Interviewer: How does a small helical protein grip a surface where an aromatic ring sits among acidic and basic side chains? It has to cover the greasy parts without leaving charges buried and unpaired. That is the problem at this site on a single-stranded DNA-binding protein from Actinomycetes.

The target sequence is: MAGETVITIAGNLVDDPELRFTPAGAAVARFRVASTPRTFDRQTNEWRDGEPLFLNCSAWRRLAENTAESLTRGTRVIVTGRLKQRTYDDREGNKRTAYELDAEEIGPSLKSATATVTKNGRNNAQQPTHEPATDPWANSLQQPQYAAEPPF

The starting minibinder is: DFREQIQILRNEFEEVVSNGGFSREEKREQAKRIQRLLRILKRQLRRKLRSGVSEEEREEIKRLIRDIDWLKKQVKKFLEKIDEAEEEEQ

Designer: Every structure and binding effect here comes from computation, not from measurement. The target presents a strand carrying Leu19, Arg20 and Phe21, a helix carrying Glu65, Ala68 and Glu69, and loops around Asp16 and Asn123. The binder's first helix meets the strand, while its second runs across the whole site. Each variant is compared with the baseline, the best design up to that point.

Interviewer: What happens with E25Y and L37K in the binder's second helix?

Designer: The pair is predicted to bind more weakly, and the baseline stays. Binder Leu37 rests against target Phe21 and Glu65, whereas binder Glu25 only grazes target Asn124. The variant has no reliable pose, so its contacts are unknown. A charged lysine may be unwelcome beside the aromatic ring, but the two replacements cannot be separated.

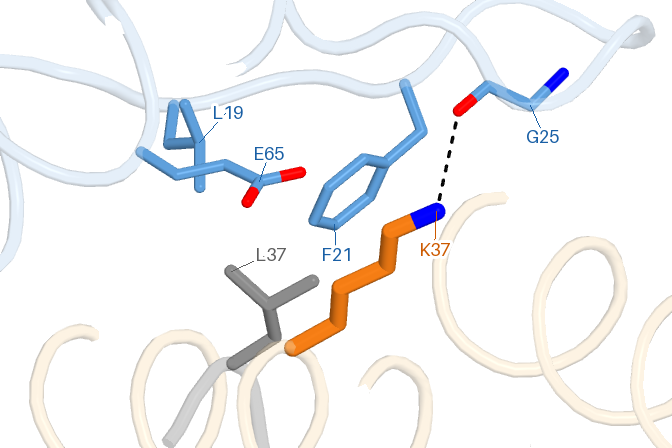
L37K near target Leu19, Phe21 and Glu65, with the old side chain gray, the new one orange and target residues blue. Dashes in these pictures mark polar contacts in a single prediction; the text counts only contacts that most of the models share.

Interviewer: And R36M, in the same helix?

Designer: That variant is a better predicted binder and becomes the baseline. Binder Arg36 forms a salt bridge with target Glu69. Methionine gives that up but lies against both Glu65 and Glu69, and binder Arg43 now pairs with Glu69. My inference is that a flexible, nonpolar side chain covers the carbon stems of the glutamates while a neighbor takes over the charge pairing.

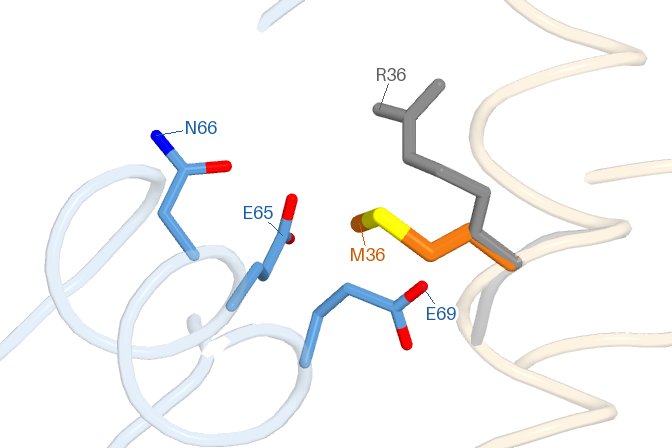
R36M with target Glu65, Asn66 and Glu69, the old binder laid onto the new pose.

Interviewer: What about Q7M, in the first helix?

Designer: It is predicted to be tolerated, with no real gain, and is not kept. Neither side chain makes lasting contact with the target. A salt bridge between binder Arg47 and target Asp15 disappears, apparently at little cost.

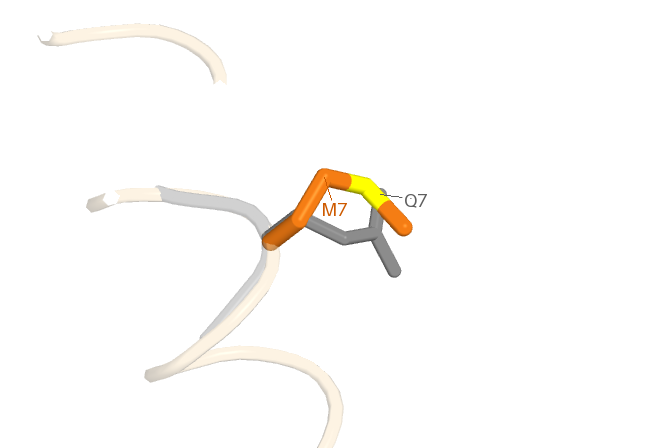
Q7M, with no target residue close enough to be drawn.

Interviewer: How do R33K and Q44M fare together?

Designer: They are computed to be strongly unfavorable. In the baseline, binder Arg33 pairs with target Glu65, despite lying near the positive Arg62, and binder Gln44 hydrogen-bonds to the backbone of target Leu19. Lysine keeps the charge with less reach, and methionine cannot replace an amide's hydrogen bonding. Either could matter, but the variant's placement is too uncertain to tell.

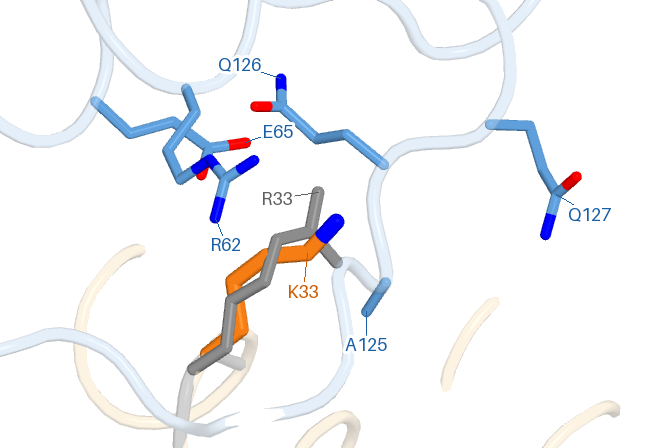
R33K with target Arg62, Glu65 and Ala125 to Gln127.

Interviewer: What does R47F do, farther along the second helix?

Designer: It gives a poorer predicted binder. Binder Arg47 pairs with target Asp15, though target Arg73 is close by. Phenylalanine finds nothing to hold, and the bridge from binder Arg43 to target Glu69 also goes. This acidic loop seems to suit a long, positive side chain better than a ring.

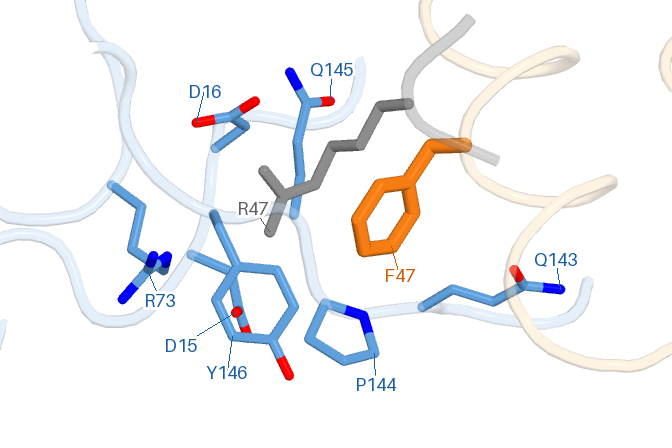
R47F with target Asp15, Asp16, Arg73 and Gln143 to Tyr146.

Interviewer: Suppose E29R is combined with M36F.

Designer: Then the design is expected to be a much weaker binder. Binder Glu29 lies against target Gly121 and Asn123, while arginine there merely brushes Arg122, Ala125 and Gln126. Phe36 touches the same target glutamates as methionine, and binder Arg47 picks up contact with target Asp16. Repulsion from target Arg122 is plausible, as is a poor fit for the rigid ring, but neither is isolated.

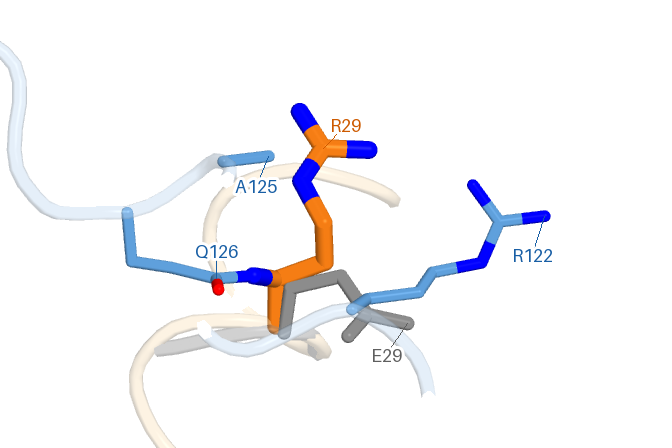
E29R with target Arg122, Ala125 and Gln126, the old binder laid onto the new pose.

Interviewer: What comes of the charge reversal R43D?

Designer: It is predicted to be damaging. Binder Arg43 hydrogen-bonds to the backbone of target Ala68 and pairs with Glu69, and aspartate does neither. The binder moves: its Met36 leaves target Glu65, and its Arg47 trades the Asp15 salt bridge for simple contact with Asp16. A short acid is presumably a poor partner for a backbone carbonyl and a glutamate.

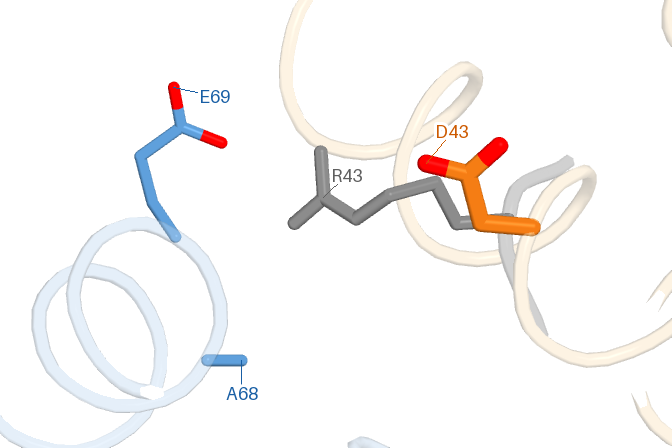
R43D with target Ala68 and Glu69.

Interviewer: And Q30T, L37E and R47Y in one variant?

Designer: That combination is predicted to bind far more weakly. No trustworthy pose emerges, so I can only reason from the baseline. Binder Gln30 hardly reaches target Asn123, but Glu37 would put an acid beside target Phe21 and Glu65, and Tyr47 removes the charge that pairs with target Asp15. Those two are the likelier causes.

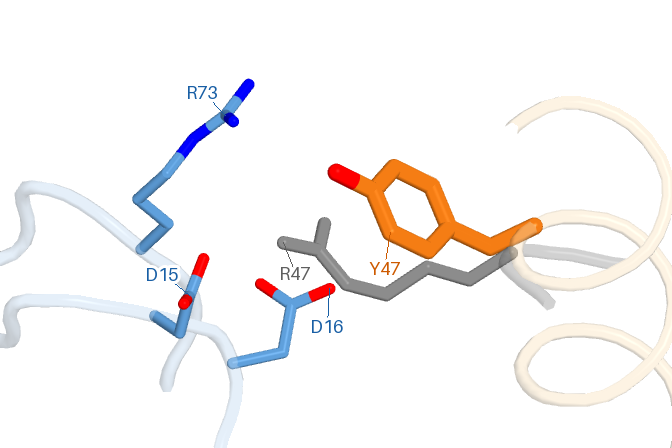
R47Y with target Asp15, Asp16 and Arg73, the variant laid onto the earlier design's pose.

Interviewer: What about E26R, Q30R and M36L?

Designer: The result is a much poorer predicted binder, again without a dependable pose. Binder Glu26 and Gln30 make little or no contact, while Met36 covers target Glu65 and Glu69. The added arginines might be repelled by target Arg122, or branched leucine might fit less well than methionine. The contacts do not settle it.

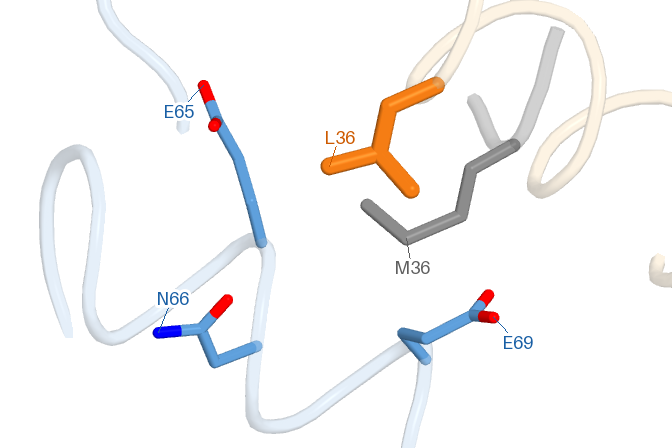
M36L with target Glu65, Asn66 and Glu69.

Interviewer: How does the design respond to Q5D, E29D and K77A, one in each helix?

Designer: It is predicted to bind far more tightly, and all three enter the baseline. Like glutamine, binder Asp5 touches target Arg20 and Phe21 and hydrogen-bonds to the Phe21 backbone, but it adds a salt bridge with Arg20. Binder Asp29 keeps contact with target Gly121 and bonds to the backbone of Arg122. Position 77 stays out of the interface.

The binder also resettles. Its Asp1 makes a backbone hydrogen bond to target Arg20, its Phe2 leans on that arginine, and its Ile8 reaches target Gly25, although its Arg43 loses the Glu69 bridge. The new charge pair is an attractive explanation, but the credit belongs to the set.

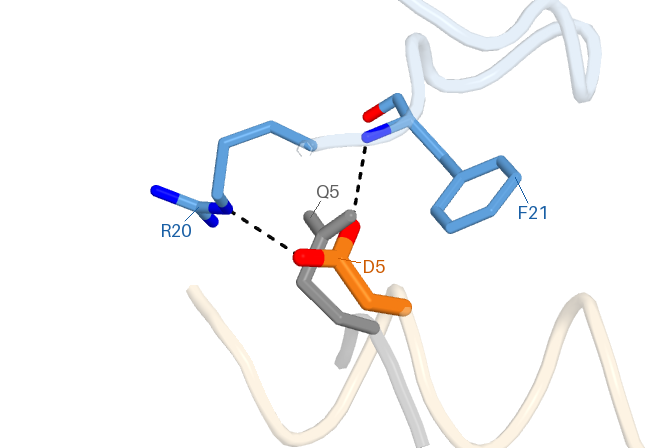
Q5D with target Arg20 and Phe21.

Interviewer: What is the effect of R24L, Q30D and D67N?

Designer: Predicted binding is essentially unchanged, so they are left behind. Binder positions 24 and 67 have no consistent partner before or after. In a somewhat altered pose, binder Asp30 hydrogen-bonds to target Asn123, which glutamine only skims. A bond to an exposed loop may offer little over bonding to water.

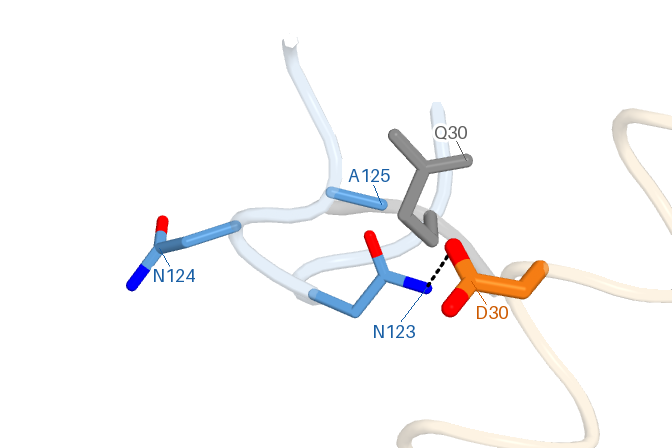
Q30D with target Asn123, Asn124 and Ala125.

Interviewer: And D5I on its own?

Designer: That replacement is computed to be highly unfavorable. Isoleucine still touches target Phe21, but loses both the Arg20 salt bridge and the backbone hydrogen bond. As the binder shifts, its Asp1 and Phe2 let go of target Arg20 and its Ile8 leaves Gly25. The return of the bridge from binder Arg43 to target Glu69 does not compensate. I infer that polar bonds at position 5 hold the start of the helix in place.

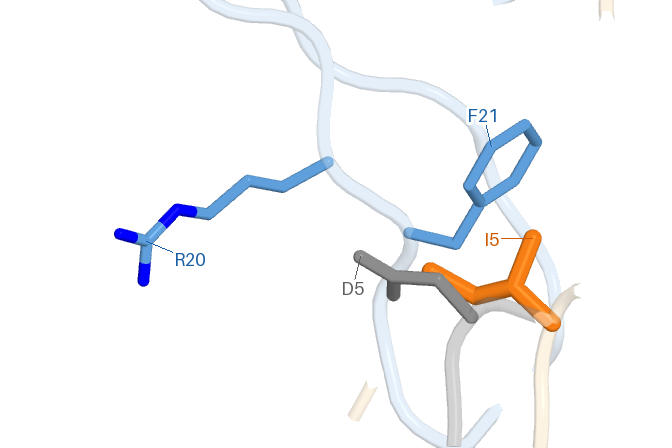
D5I with target Arg20 and Phe21.

Interviewer: What does D67N do alone, in the third helix?

Designer: It is computed to be neutral, and the baseline stands. Binder Asp67 has no regular partner, while asparagine, in a changed pose, meets target Phe152. That residue ends the target chain and may be too mobile to serve as an anchor.

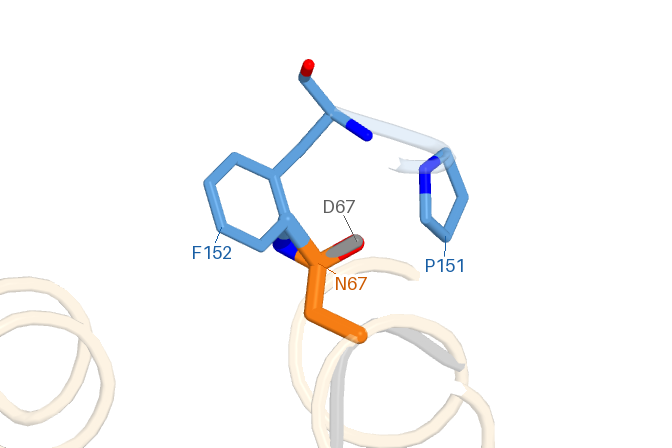
D67N with target Pro151 and Phe152, the old binder laid onto the new pose.

Interviewer: How about E26D with Q30D?

Designer: The variant is expected to be neither a stronger nor a weaker binder, and is not adopted. In this baseline, binder Glu26 touches target Asn123 and makes a backbone hydrogen bond to it. With the binder repositioned, its Asp26 just grazes target Arg122, and its Asp30 has no firm contact. These particular loop contacts appear dispensable.

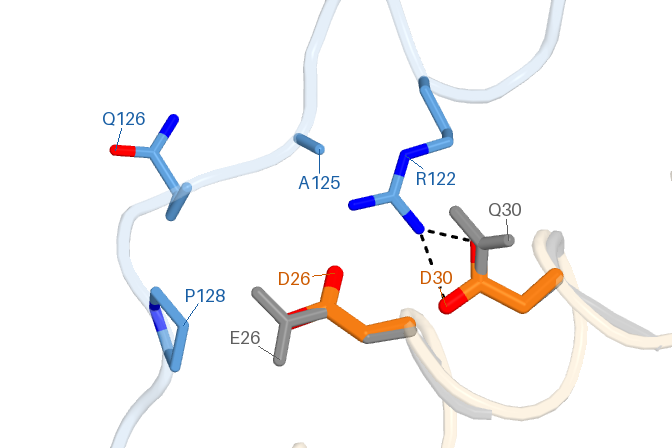
E26D and Q30D with target Arg122, Ala125, Gln126 and Pro128, the old binder laid onto the new pose.

Interviewer: And D69N, in the binder's third helix?

Designer: It makes no appreciable difference to predicted binding and is not carried forward. Neither the acid nor the amide engages the target, so removing the charge disturbs no pairing across the interface.

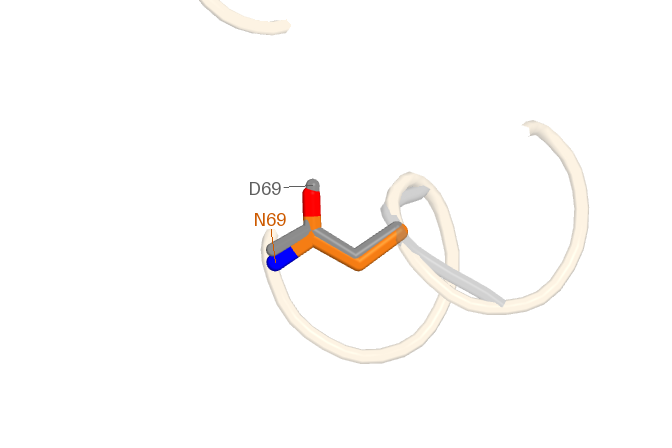
D69N, the old binder laid onto the new pose, with no target residue close enough to be drawn.

Interviewer: What happens when F2Y accompanies L41F?

Designer: The pair is predicted to be advantageous, and both join the baseline. Binder Tyr2 keeps phenylalanine's contact with target Arg20 and adds contact and a hydrogen bond with Glu18. Where binder Leu41 touches only target Phe21, Phe41 spreads across Leu19, Arg20 and Phe21. The pose adjusts, restoring the bridge from binder Arg43 to target Glu69, while binder Ile8 leaves target Gly25 and binder Leu37 leaves Phe21. Fuller coverage of the strand probably helps, though neither ring can be credited alone.

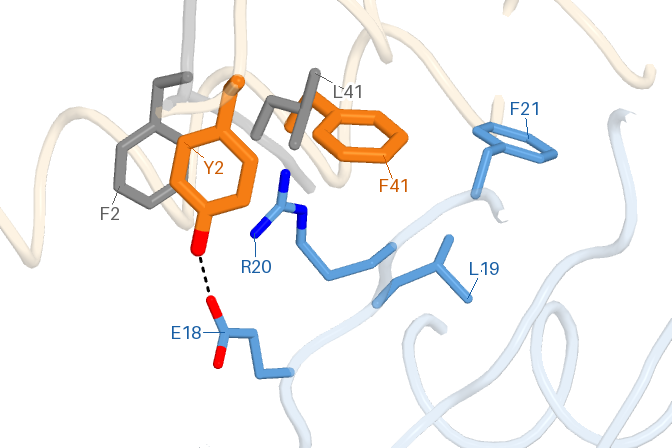
F2Y and L41F with target Glu18, Leu19, Arg20 and Phe21.

Interviewer: What about Q30D by itself?

Designer: Binding is predicted to stay about the same, so glutamine remains. In this pose neither side chain keeps hold of the target, which fits the other variants where Asp30 makes little difference.

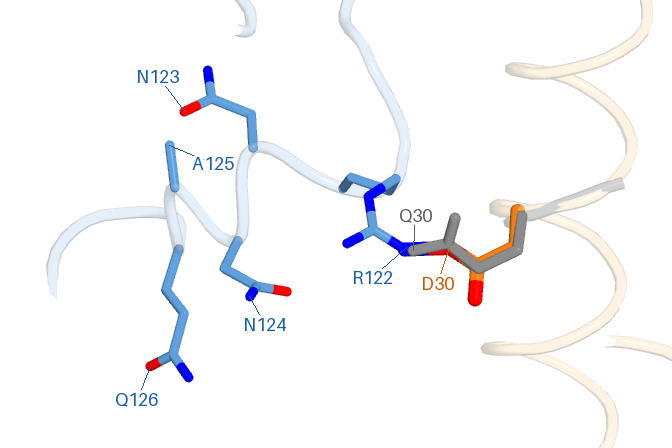
Q30D with target Arg122 to Gln126.

Interviewer: And L9E, Q30Y and R47A together?

Designer: They are predicted to be severely damaging, and the baseline is retained. Binder Tyr30 gains contacts along target Asn123 to Ala125, including a hydrogen bond to the Asn124 backbone. However, binder Glu9 sets a charge against target Phe21 in place of leucine, and Ala47 gives up the salt bridge that arginine now makes with target Asp16. Those costs may outweigh the new loop contacts, although their shares are unknown.

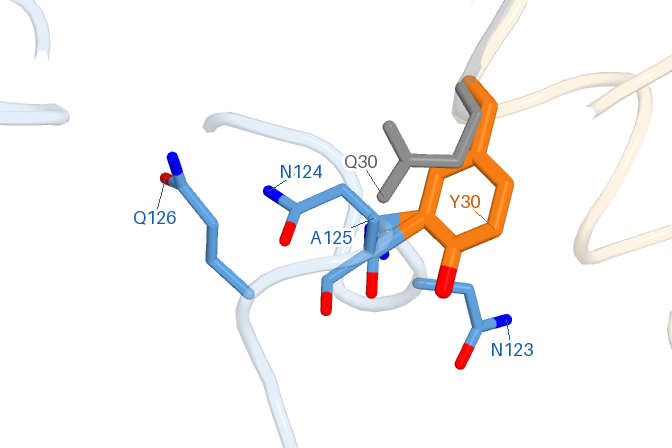
Q30Y with target Asn123 to Gln126.

Interviewer: Which design comes out best overall?

Designer: The one carrying F2Y, Q5D, E29D, R36M, L41F and K77A. It is a far better predicted binder than the start, with a confidently modelled interface.

Its sequence is: DYREDIQILRNEFEEVVSNGGFSREEKRDQAKRIQMLLRIFKRQLRRKLRSGVSEEEREEIKRLIRDIDWLKKQVKAFLEKIDEAEEEEQ

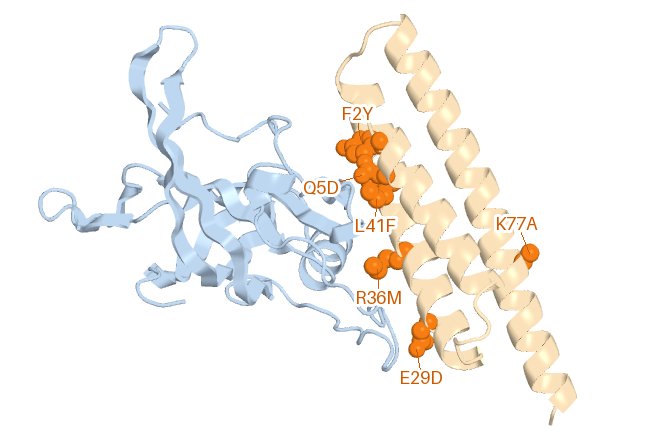
The whole final complex, with the target pale blue, the binder pale orange and the side chains that differ from the start as orange spheres.

Interviewer: So what does this target want from a binder?

Designer: Along the target's strand, the predictions favor an aspartate at binder position 5 that can bond to both Arg20 and the Phe21 backbone. They favor nonpolar side chains around that ring, as at binder Ile8, Leu9 and Phe41, with binder Tyr2 reaching target Glu18 and binder Gln44 bonding to the Leu19 backbone.

Against the target's helix, they favor flexible methionine at binder position 36, with nonpolar Leu37 and Ile40 beside it and Arg33, Arg39 and Arg43 pairing with the target's glutamates. Binder Arg47 supplies a long, positive side chain for the loop at target Asp15 and Asp16.

They argue against making binder position 5 nonpolar, reversing the charge at 43 or replacing the arginine at 47. Charges at 9 or 37 also look risky, though that evidence comes only from combined replacements. Extra contacts with the target's Asn123 loop or its chain end bring no predicted gain in themselves.